Side-chain changes in a minibinder for a clostridial glycosyltransferase

The target was a family 2 glycosyltransferase from Clostridia, possibly a single domain of the full protein.

Target sequence: MEYVISIIIPVYNAASCILKAFKSLEAQTIGFENLKIIAVDDCSIDNSYEIIQKYAELYNNVVVMQTKENTKSASAPRNLALSKVDTKYIMFLDSDDYYEPDACKQLYEAIEKNDVDIVTGYYREISSDDFSIINERAPSCQLSDKRKEYHFPQDYGIMHEVRQIFWCKIYKT

Its binding site included strands around D117–Y122 and R147–F152, a helix-and-loop stretch from Y156 to W167, and a surface formed by L82, I90, F92 and Y171. The binder had 65 residues, arranged as a short strand and two helices, so every higher residue number below belongs to the target.

Starting binder: SPEPGTMFLISTGGLAMTVQEKILFADILEEKMREGYEDPSRTPEELLAEFMERYERQKREIRAQ

In silico complex, binder last:
Amino acid sequence: MEYVISIIIPVYNAASCILKAFKSLEAQTIGFENLKIIAVDDCSIDNSYEIIQKYAELYNNVVVMQTKENTKSASAPRNLALSKVDTKYIMFLDSDDYYEPDACKQLYEAIEKNDVDIVTGYYREISSDDFSIINERAPSCQLSDKRKEYHFPQDYGIMHEVRQIFWCKIYKT
Amino acid sequence: SPEPGTMFLISTGGLAMTVQEKILFADILEEKMREGYEDPSRTPEELLAEFMERYERQKREIRAQ
Repeated sequence: MEYVISIIIPVYNAASCILKAFKSLEAQTIGFENLKIIAVDDCSIDNSYEIIQKYAELYNNVVVMQTKENTKSASAPRNLALSKVDTKYIMFLDSDDYYEPDACKQLYEAIEKNDVDIVTGYYREISSDDFSIINERAPSCQLSDKRKEYHFPQDYGIMHEVRQIFWCKIYKT
Repeated sequence: SPEPGTMFLISTGGLAMTVQEKILFADILEEKMREGYEDPSRTPEELLAEFMERYERQKREIRAQ
């Protein structure tokens, strides 16, 4: 079985939200079975680790790891997950976030078609105080030239024309 | 939500980058684009120069580890 994209999910005290993140991956139009999911618990003090372990028992494409000690940053769980990546592409999903259904497929098709290192698009922002969505369905990029695809750094003029806060990204390993 | 068809393709001009360097590149780019949106007095040239300085400096720090 060869997976297409590794989805790296750093997990810390995410018992209330991690299942929604997983469900968004199940709904991906690229196909859940084409995703390698690497969930890394950063020594959570809630039920997070138990939840992701039980989830991995249901699906053979889910790998669970745990850091040796809490690192108070996302970098250590991400680096640990990178040791398990054997796919051509990676994406990151915060445990309190979710993907739109077409996200993986559209980003995968774009990076496969082009010889680039990173493709990014879409965004969503969620308030940490009241869990409201601050910028859901905000307008797409308001760009003067209206192209669908932009290349950085060549198109650096877009750096102040774009109203983006969070972008879903795919990386070529 | 943003329209699905709008994408940004990021290339380093063929330079070899580790995955950690690609993550750093994308993180700094997102931050500088947000700064440009929030402060209309910032020019794209200024933001690009700041991006390049910060990326090259932090890349050196990664490689020194």

All structures and binding outcomes here were computed, not measured. Each variant was compared with the baseline, the best design up to that point.

1. S1G removed the side chain from the binder's first residue, which had no steady contact with the target. Predicted binding was essentially unchanged, and the starting design remained the baseline. Glycine made no lasting contact either, so there was probably little to lose.

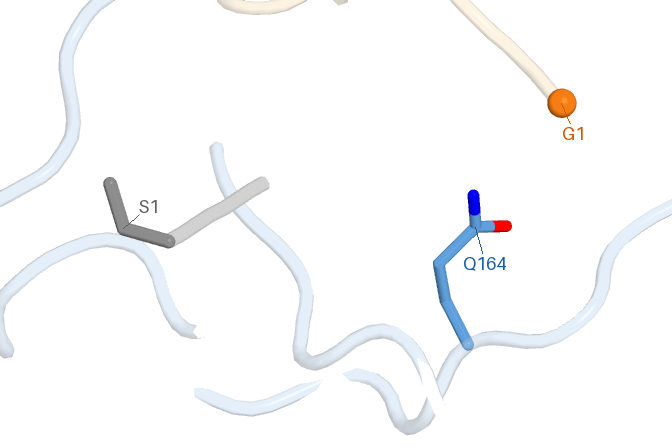
S1G near target Q164, with the old binder laid onto the new pose; in the close-ups, old side chains are gray, new ones orange and target residues blue. These views use one predicted model apiece and draw its polar contacts as dashes; the text follows the consensus of the predictions, so the two can differ.

2. F25D put an acid in place of a first-helix phenylalanine that lay against target F152. The predicted effect was negative, and the change was dropped. D25 only grazed I118, while binder M33 picked up contact with F152. A short, charged side chain was probably a poor substitute for a ring on this hydrophobic surface.

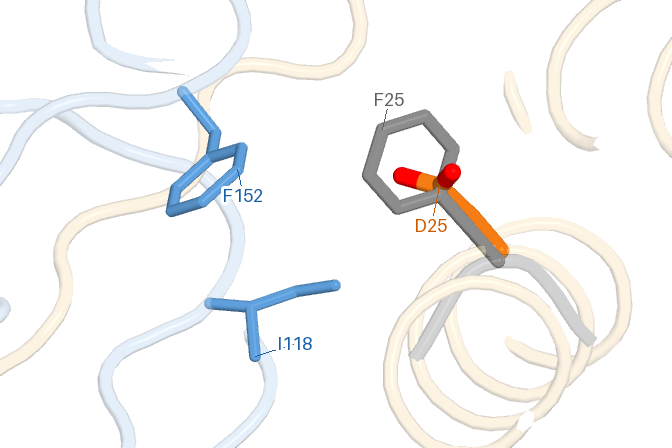
F25D with target I118 and F152.

3. F8E, L29A and Y37W were made together. On the binder's strand, F8 had nestled among target T120, C141, Y150, I158, V162 and W167; in the first helix, L29 had touched F152 and M159, and Y37 had touched R163. Predicted affinity fell, and the baseline stood. E8 kept its backbone hydrogen bond to T120 but packed only against Y150 and Q164, A29 lost hold of the target, and W37 added I165. Lost hydrophobic packing was a likely cause, though no single change could be blamed.

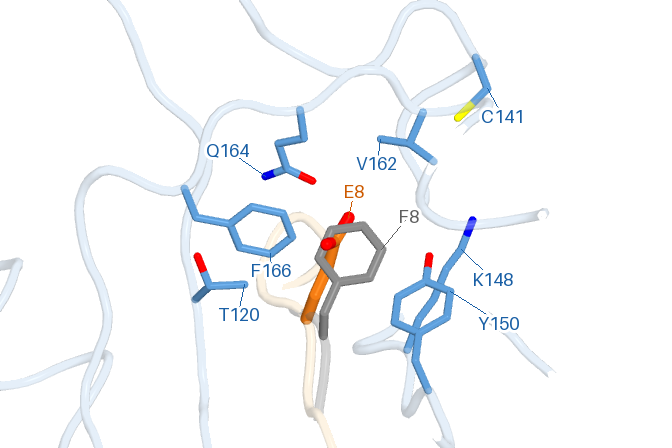
F8E with target T120, C141, K148, Y150, V162, Q164 and F166.

4. The next variant combined I10H, K22R and E30K. Strand residue I10 had packed against target I118 and formed backbone hydrogen bonds with D117 and I118. K22 had made a salt bridge to D117 and a hydrogen bond to the K172 backbone, and E30 a salt bridge to K169. The variant was expected to be a weaker binder and was set aside. H10 paired with Y150 and F152 instead, suggesting that the strand had slipped. R22 preserved the lysine's polar links, whereas K30 lost the bridge. Either the displaced strand or the charge reversal could have been responsible.

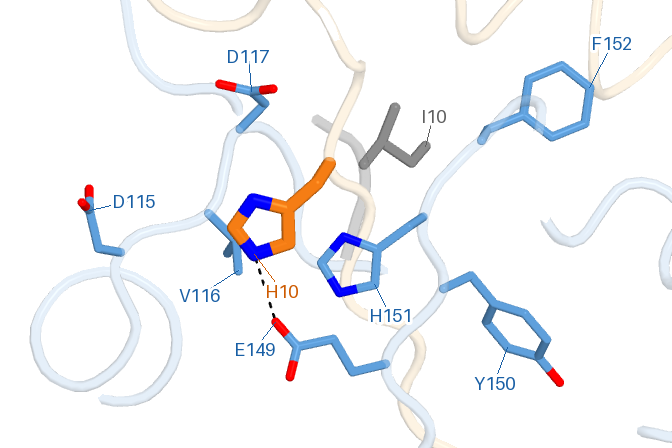
I10H with target D115, V116, D117, E149, Y150, H151 and F152.

5. G5Y added a ring at the start of the binder's strand, where glycine had no steady target contact. Predicted binding stayed about level, so glycine was retained. Y5 rested against Q106 and Y122, showing that added contact need not bring a predicted gain.

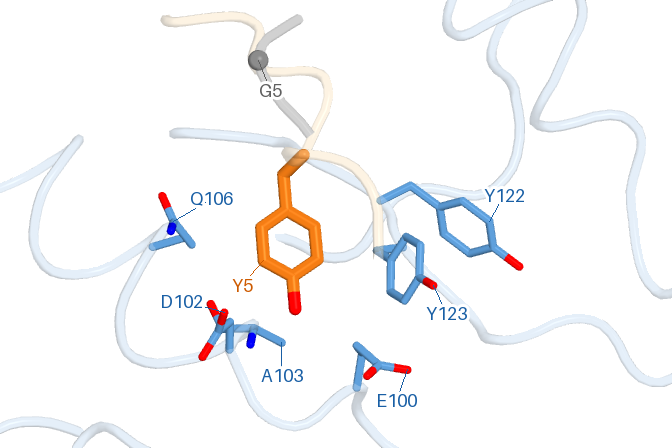
G5Y, with the old binder laid onto the new pose, beside target E100, D102, A103, Q106, Y122 and Y123.

6. M7Q, L29F and F51R altered the strand and both helices. M7 had packed against target Q106, L107 and V119, while L29 and F51 both lay on F152 and M159. The predicted effect was strongly negative, and none of the changes was kept. The binder could not be placed with confidence, leaving no new contacts to interpret. Polar groups at two hydrophobic positions may have been costly, as may the extra bulk at 29.

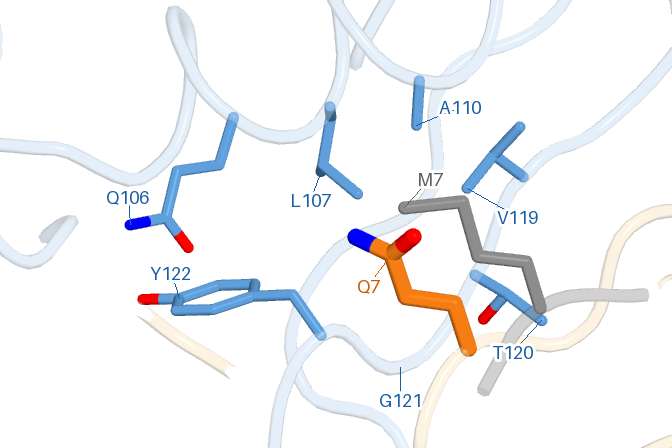
M7Q with target Q106, L107, A110, V119, T120, G121 and Y122.

7. L9F, T12L and M33I came next. Strand residue L9 had touched target N114, V116, V119, E149 and H151, loop residue T12 had hydrogen-bonded to D117, and M33 had packed against I158, M159, V162 and W167. Predicted affinity rose, and this variant became the baseline. F9 kept the leucine's partners and also reached A110. L12 retained the backbone bond to D117 and replaced the side-chain bond with packing, while I33 settled against M159 and H160. Fuller packing around the strand may have helped, but the contributions were not separated.

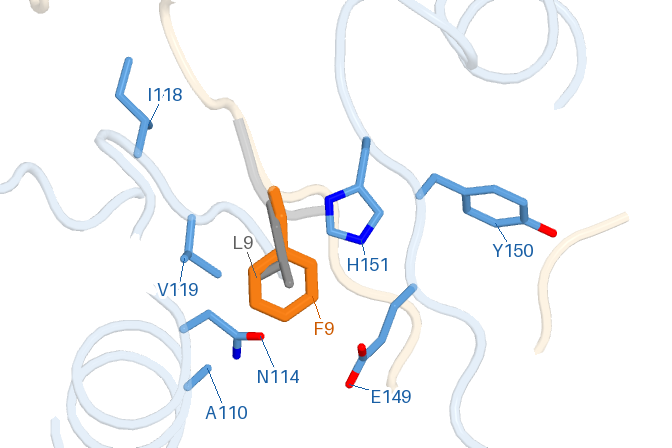
L9F with target A110, N114, I118, V119, E149, Y150 and H151.

8. K22H replaced the first-helix lysine that bridged to target D117 and bonded to the K172 backbone. Predicted binding was sharply reduced, and lysine stayed. No reliable bound arrangement emerged. Histidine is shorter and mostly neutral, so it probably could not sustain the links that both lysine and arginine had made.

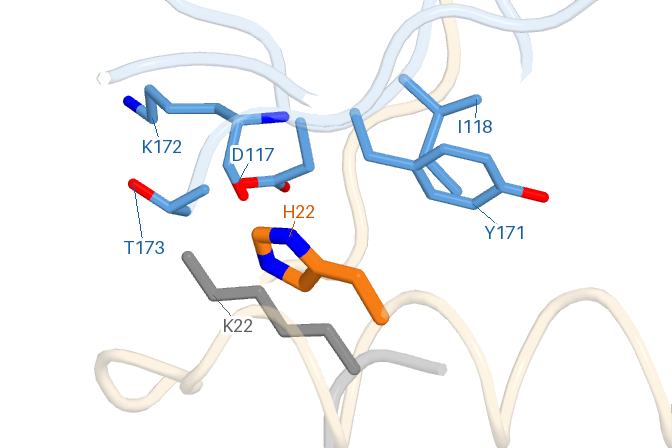
K22H with target D117, I118, Y171, K172 and T173.

9. L29R, R34K and L48F changed both helices. L29 had packed against target F152, Y156 and M159, R34 had brushed I165, and L48 had contacted F152 and Y156. This variant was expected to be a much weaker binder and was discarded. The binder shifted, with R29 hydrogen-bonding to Q164 and the I158 backbone, K34 touching I165, and F48 lying on Y156, I158 and M159. A charge within the hydrophobic patch was a plausible cause, although L29 was never changed alone.

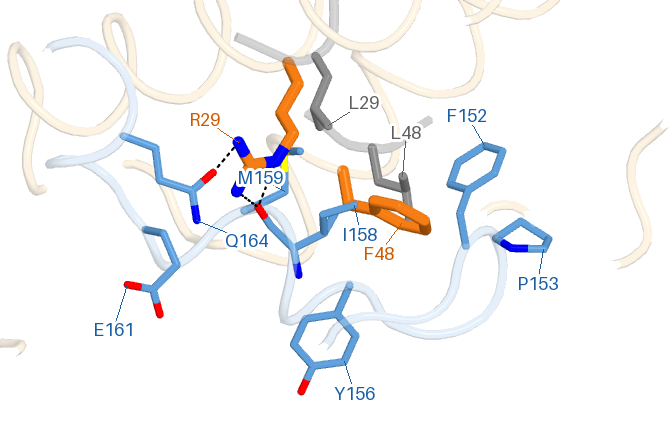
L29R and L48F with target F152, P153, Y156, I158, M159, E161 and Q164.

10. V19F enlarged a first-helix residue that sat against target L82, I90 and T173. Predicted affinity fell steeply, and valine was kept. F19 still touched L82 and I90 and reached Y171, but binder M7 lost its backbone bonds to K148 and Y150. The ring may have been too large to fit without disturbing the strand.

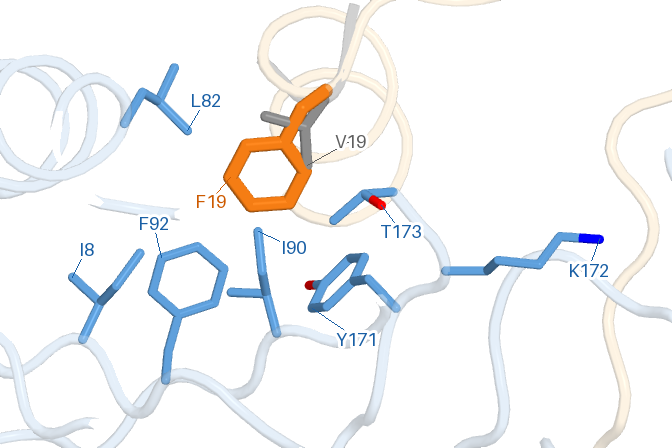
V19F with target I8, L82, I90, F92, Y171, K172 and T173.

11. I10N exchanged the strand isoleucine, then packed against target I118 and F152, for a polar residue of similar size. The predicted effect was negative, leaving the baseline in place. The binder moved, and N10 touched only V116, without the backbone bonds to D117 and I118. Histidine had lost the same bonds, suggesting that a hydrophobic, β-branched side chain helped hold the strand in position.

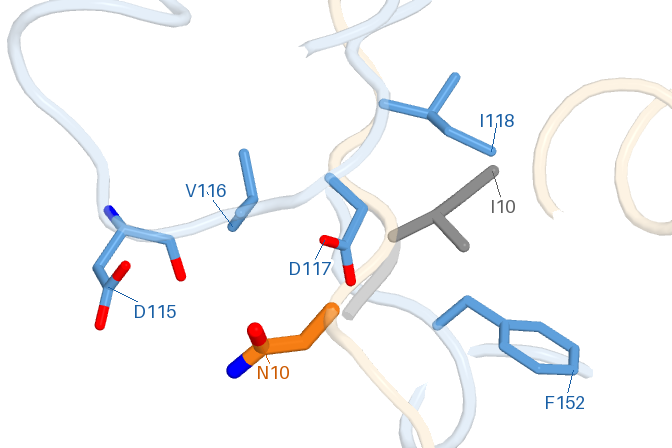
I10N with target D115, V116, D117, I118 and F152.

12. I23M, A26L and L47I were combined. In the first helix, I23 had touched target L82, I90, F92 and Y171, and A26 had sat against K169 and Y171; in the second, L47 had touched H160. Predicted binding was reduced, and the set was dropped. M23 traded I90 for R78, L26 added I118 and F166, and I47 had no steady contact. Binder I33 and Y37 also lost H160. Extra bulk at 26 may have nudged the helix away, though this variant could not establish that.

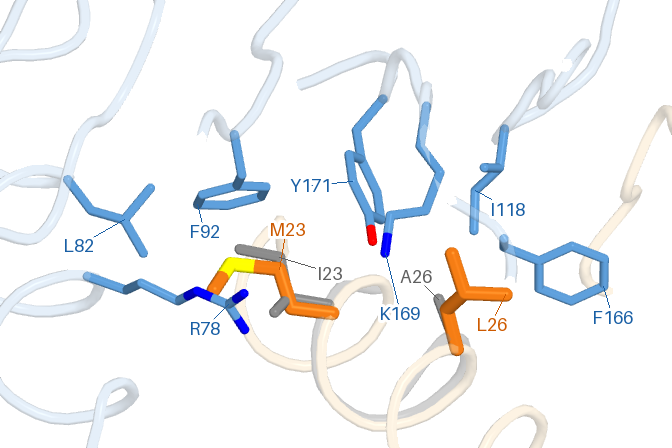
I23M and A26L with target R78, L82, F92, I118, F166, K169 and Y171.

13. F51Y added a hydroxyl to a second-helix ring resting on target F152. The variant was expected to be a weaker binder, so phenylalanine remained. Y51 kept F152 and gained M159, while binder M7 lost its backbone bond to Y150. The hydroxyl found no hydrogen-bond partner on the target and may have been unfavorable in these nonpolar surroundings.

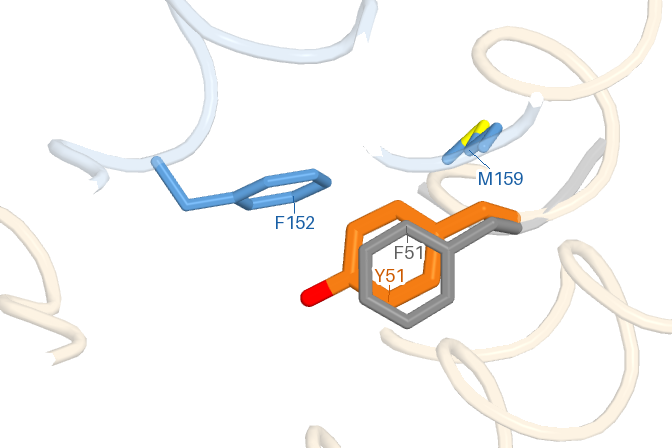
F51Y with target F152 and M159.

14. L12V shortened the loop residue that packed against target D117 and bonded to it through the backbone. Predicted affinity fell, and leucine was retained. V12 kept the bond but lost the packing, and the strand's pairing changed. Leucine's longer reach probably suited this position better, which hinted that T12L had contributed in variant 7.

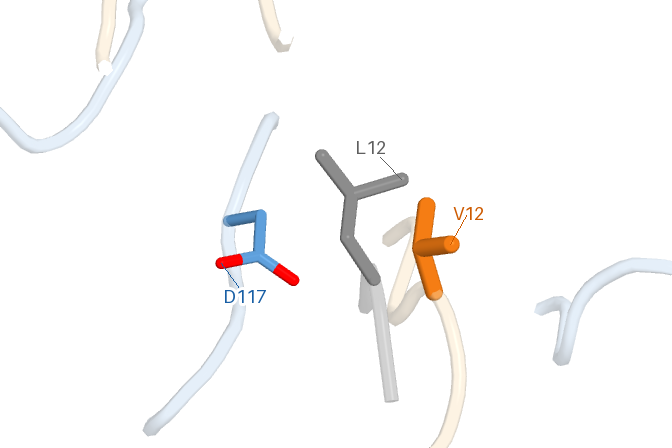
L12V with target D117.

15. G36A added a methyl group late in the first helix, where glycine had barely reached target H160. Predicted binding was improved, and the change entered the baseline. A36 itself only grazed M159, but the binder shifted: M7 exchanged its backbone bond to Y150 for one to K146, and F8 gained Y122. These contacts did not clearly explain the gain, since M7 had made the same exchange with L12V. Alanine favors helices more than glycine does and may have steadied this one.

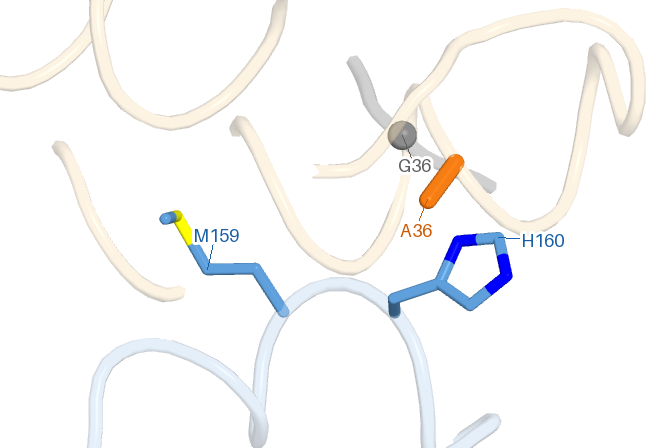
G36A with target M159 and H160.

16. S1Q, D27E and L47V were introduced together. S1 had lightly touched target R124, D27 in the first helix had just reached R78, and L47 had packed against M159. The predicted effect was positive, making this the new baseline. Q1 hydrogen-bonded to Y122 and the E161 backbone and lay against V162 and R163. E27 formed a salt bridge with R78, and V47 touched both M159 and H160. The longer polar side chains probably reached their partners more easily, although none of the changes was tested alone.

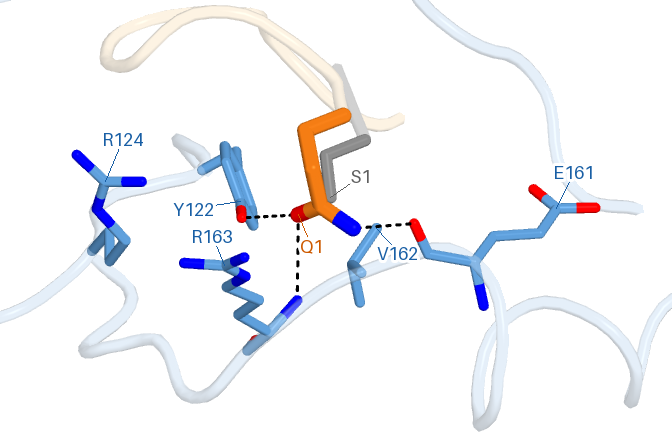
S1Q with target Y122, R124, E161, V162 and R163.

17. Q1S, F8L and I33L followed. Q1 had bonded to target Y122 and E161, F8 had packed among T120, Y122, K148, Y150, I158, V162 and W167, and I33 had touched I158, M159, V162, R163 and W167. Predicted binding was reduced, and the baseline held. S1 made no steady contact, L8 packed only against T120, Y122 and F166, and L33 against M159 and F166. Both leucines missed I158, V162 and W167, so poorer filling of that pocket may have added to the loss of the glutamine's bonds.

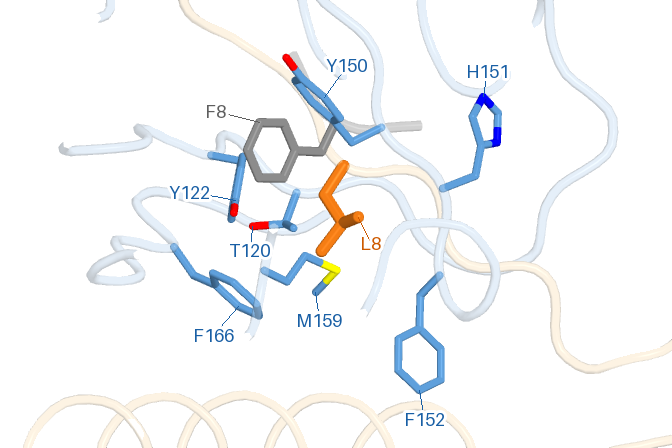
F8L with target T120, Y122, Y150, H151, F152, M159 and F166.

18. A26N placed an amide where the first-helix alanine sat against target K169 and Y171. Predicted affinity dropped greatly, and alanine was kept. N26 hydrogen-bonded to Y171 and touched I118 but lost K169, while binder L15 came away from F152 and P153. Together with the earlier leucine variant, this suggested a space too tight for larger side chains, even one able to form a hydrogen bond.

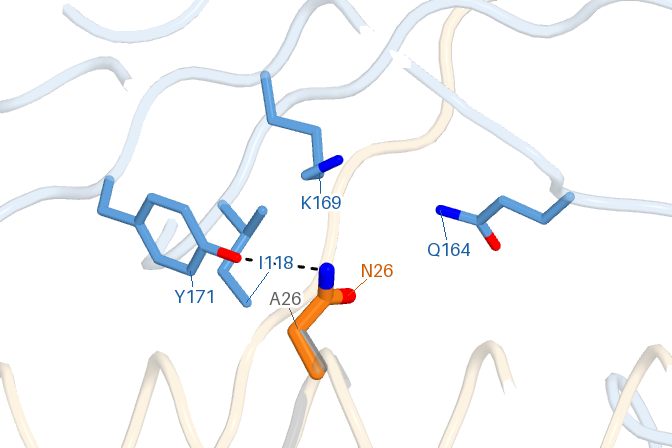
A26N with target I118, Q164, K169 and Y171.

19. R42Y changed a residue in the loop between the helices that had only skimmed target H160. The predicted effect was neutral, and arginine stayed. Y42 made no steady contact, consistent with a position at the margin of the interface.

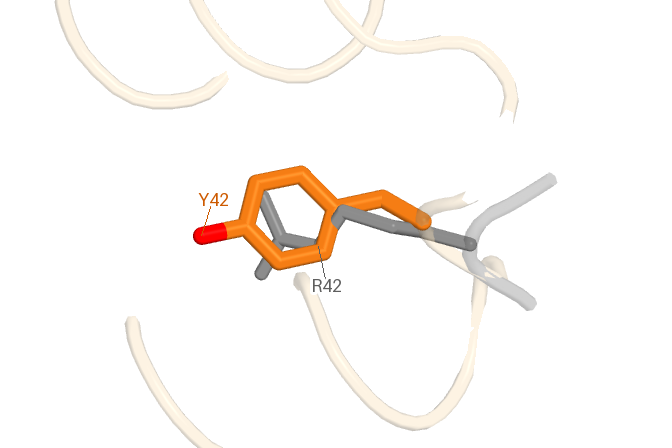
R42Y, with no target residue close enough to be drawn.

The best design overall was variant 16, which carried S1Q, L9F, T12L, D27E, M33I, G36A and L47V. It was expected to be a much stronger binder than the starting design, and its interface was modelled with confidence.

Final binder: QPEPGTMFFISLGGLAMTVQEKILFAEILEEKIREAYEDPSRTPEEVLAEFMERYERQKREIRAQ

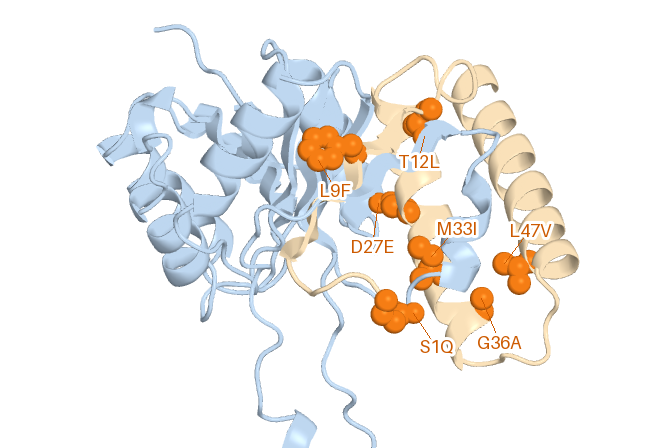
The whole final complex, with the target pale blue, the binder pale orange and side chains that differ from the start as orange spheres.

For this target, the predictions favored a binder strand that paired through its backbone with target D117–Y122 and K146–F152 and carried hydrophobic side chains. Phenylalanine at 8 filled the pocket by I158, V162 and W167, phenylalanine at 9 reached A110, and isoleucine at 10 lay on I118, with M7 and L12 flanking them. The preferences at 10 and 12 were tested singly, while those at 7–9 rested on combined changes.

On the helices, the predictions favored nonpolar cover for target F152, Y156 and M159, supplied by binder F25, L29, I33, L48 and F51. They also favored compact residues where the first helix came close to the target, valine at 19 and alanine at 26, along with alanine over glycine at 36. Among polar residues, the best supported was a long, positive side chain at 22, facing D117. Glutamates at 27 and 30, opposite R78 and K169, and glutamine at 1 had less direct support. The changes to avoid, by these predictions, were polar or charged groups at 10, 25 and 51, added bulk at 19 and 26, a shorter side chain at 12, and histidine at 22.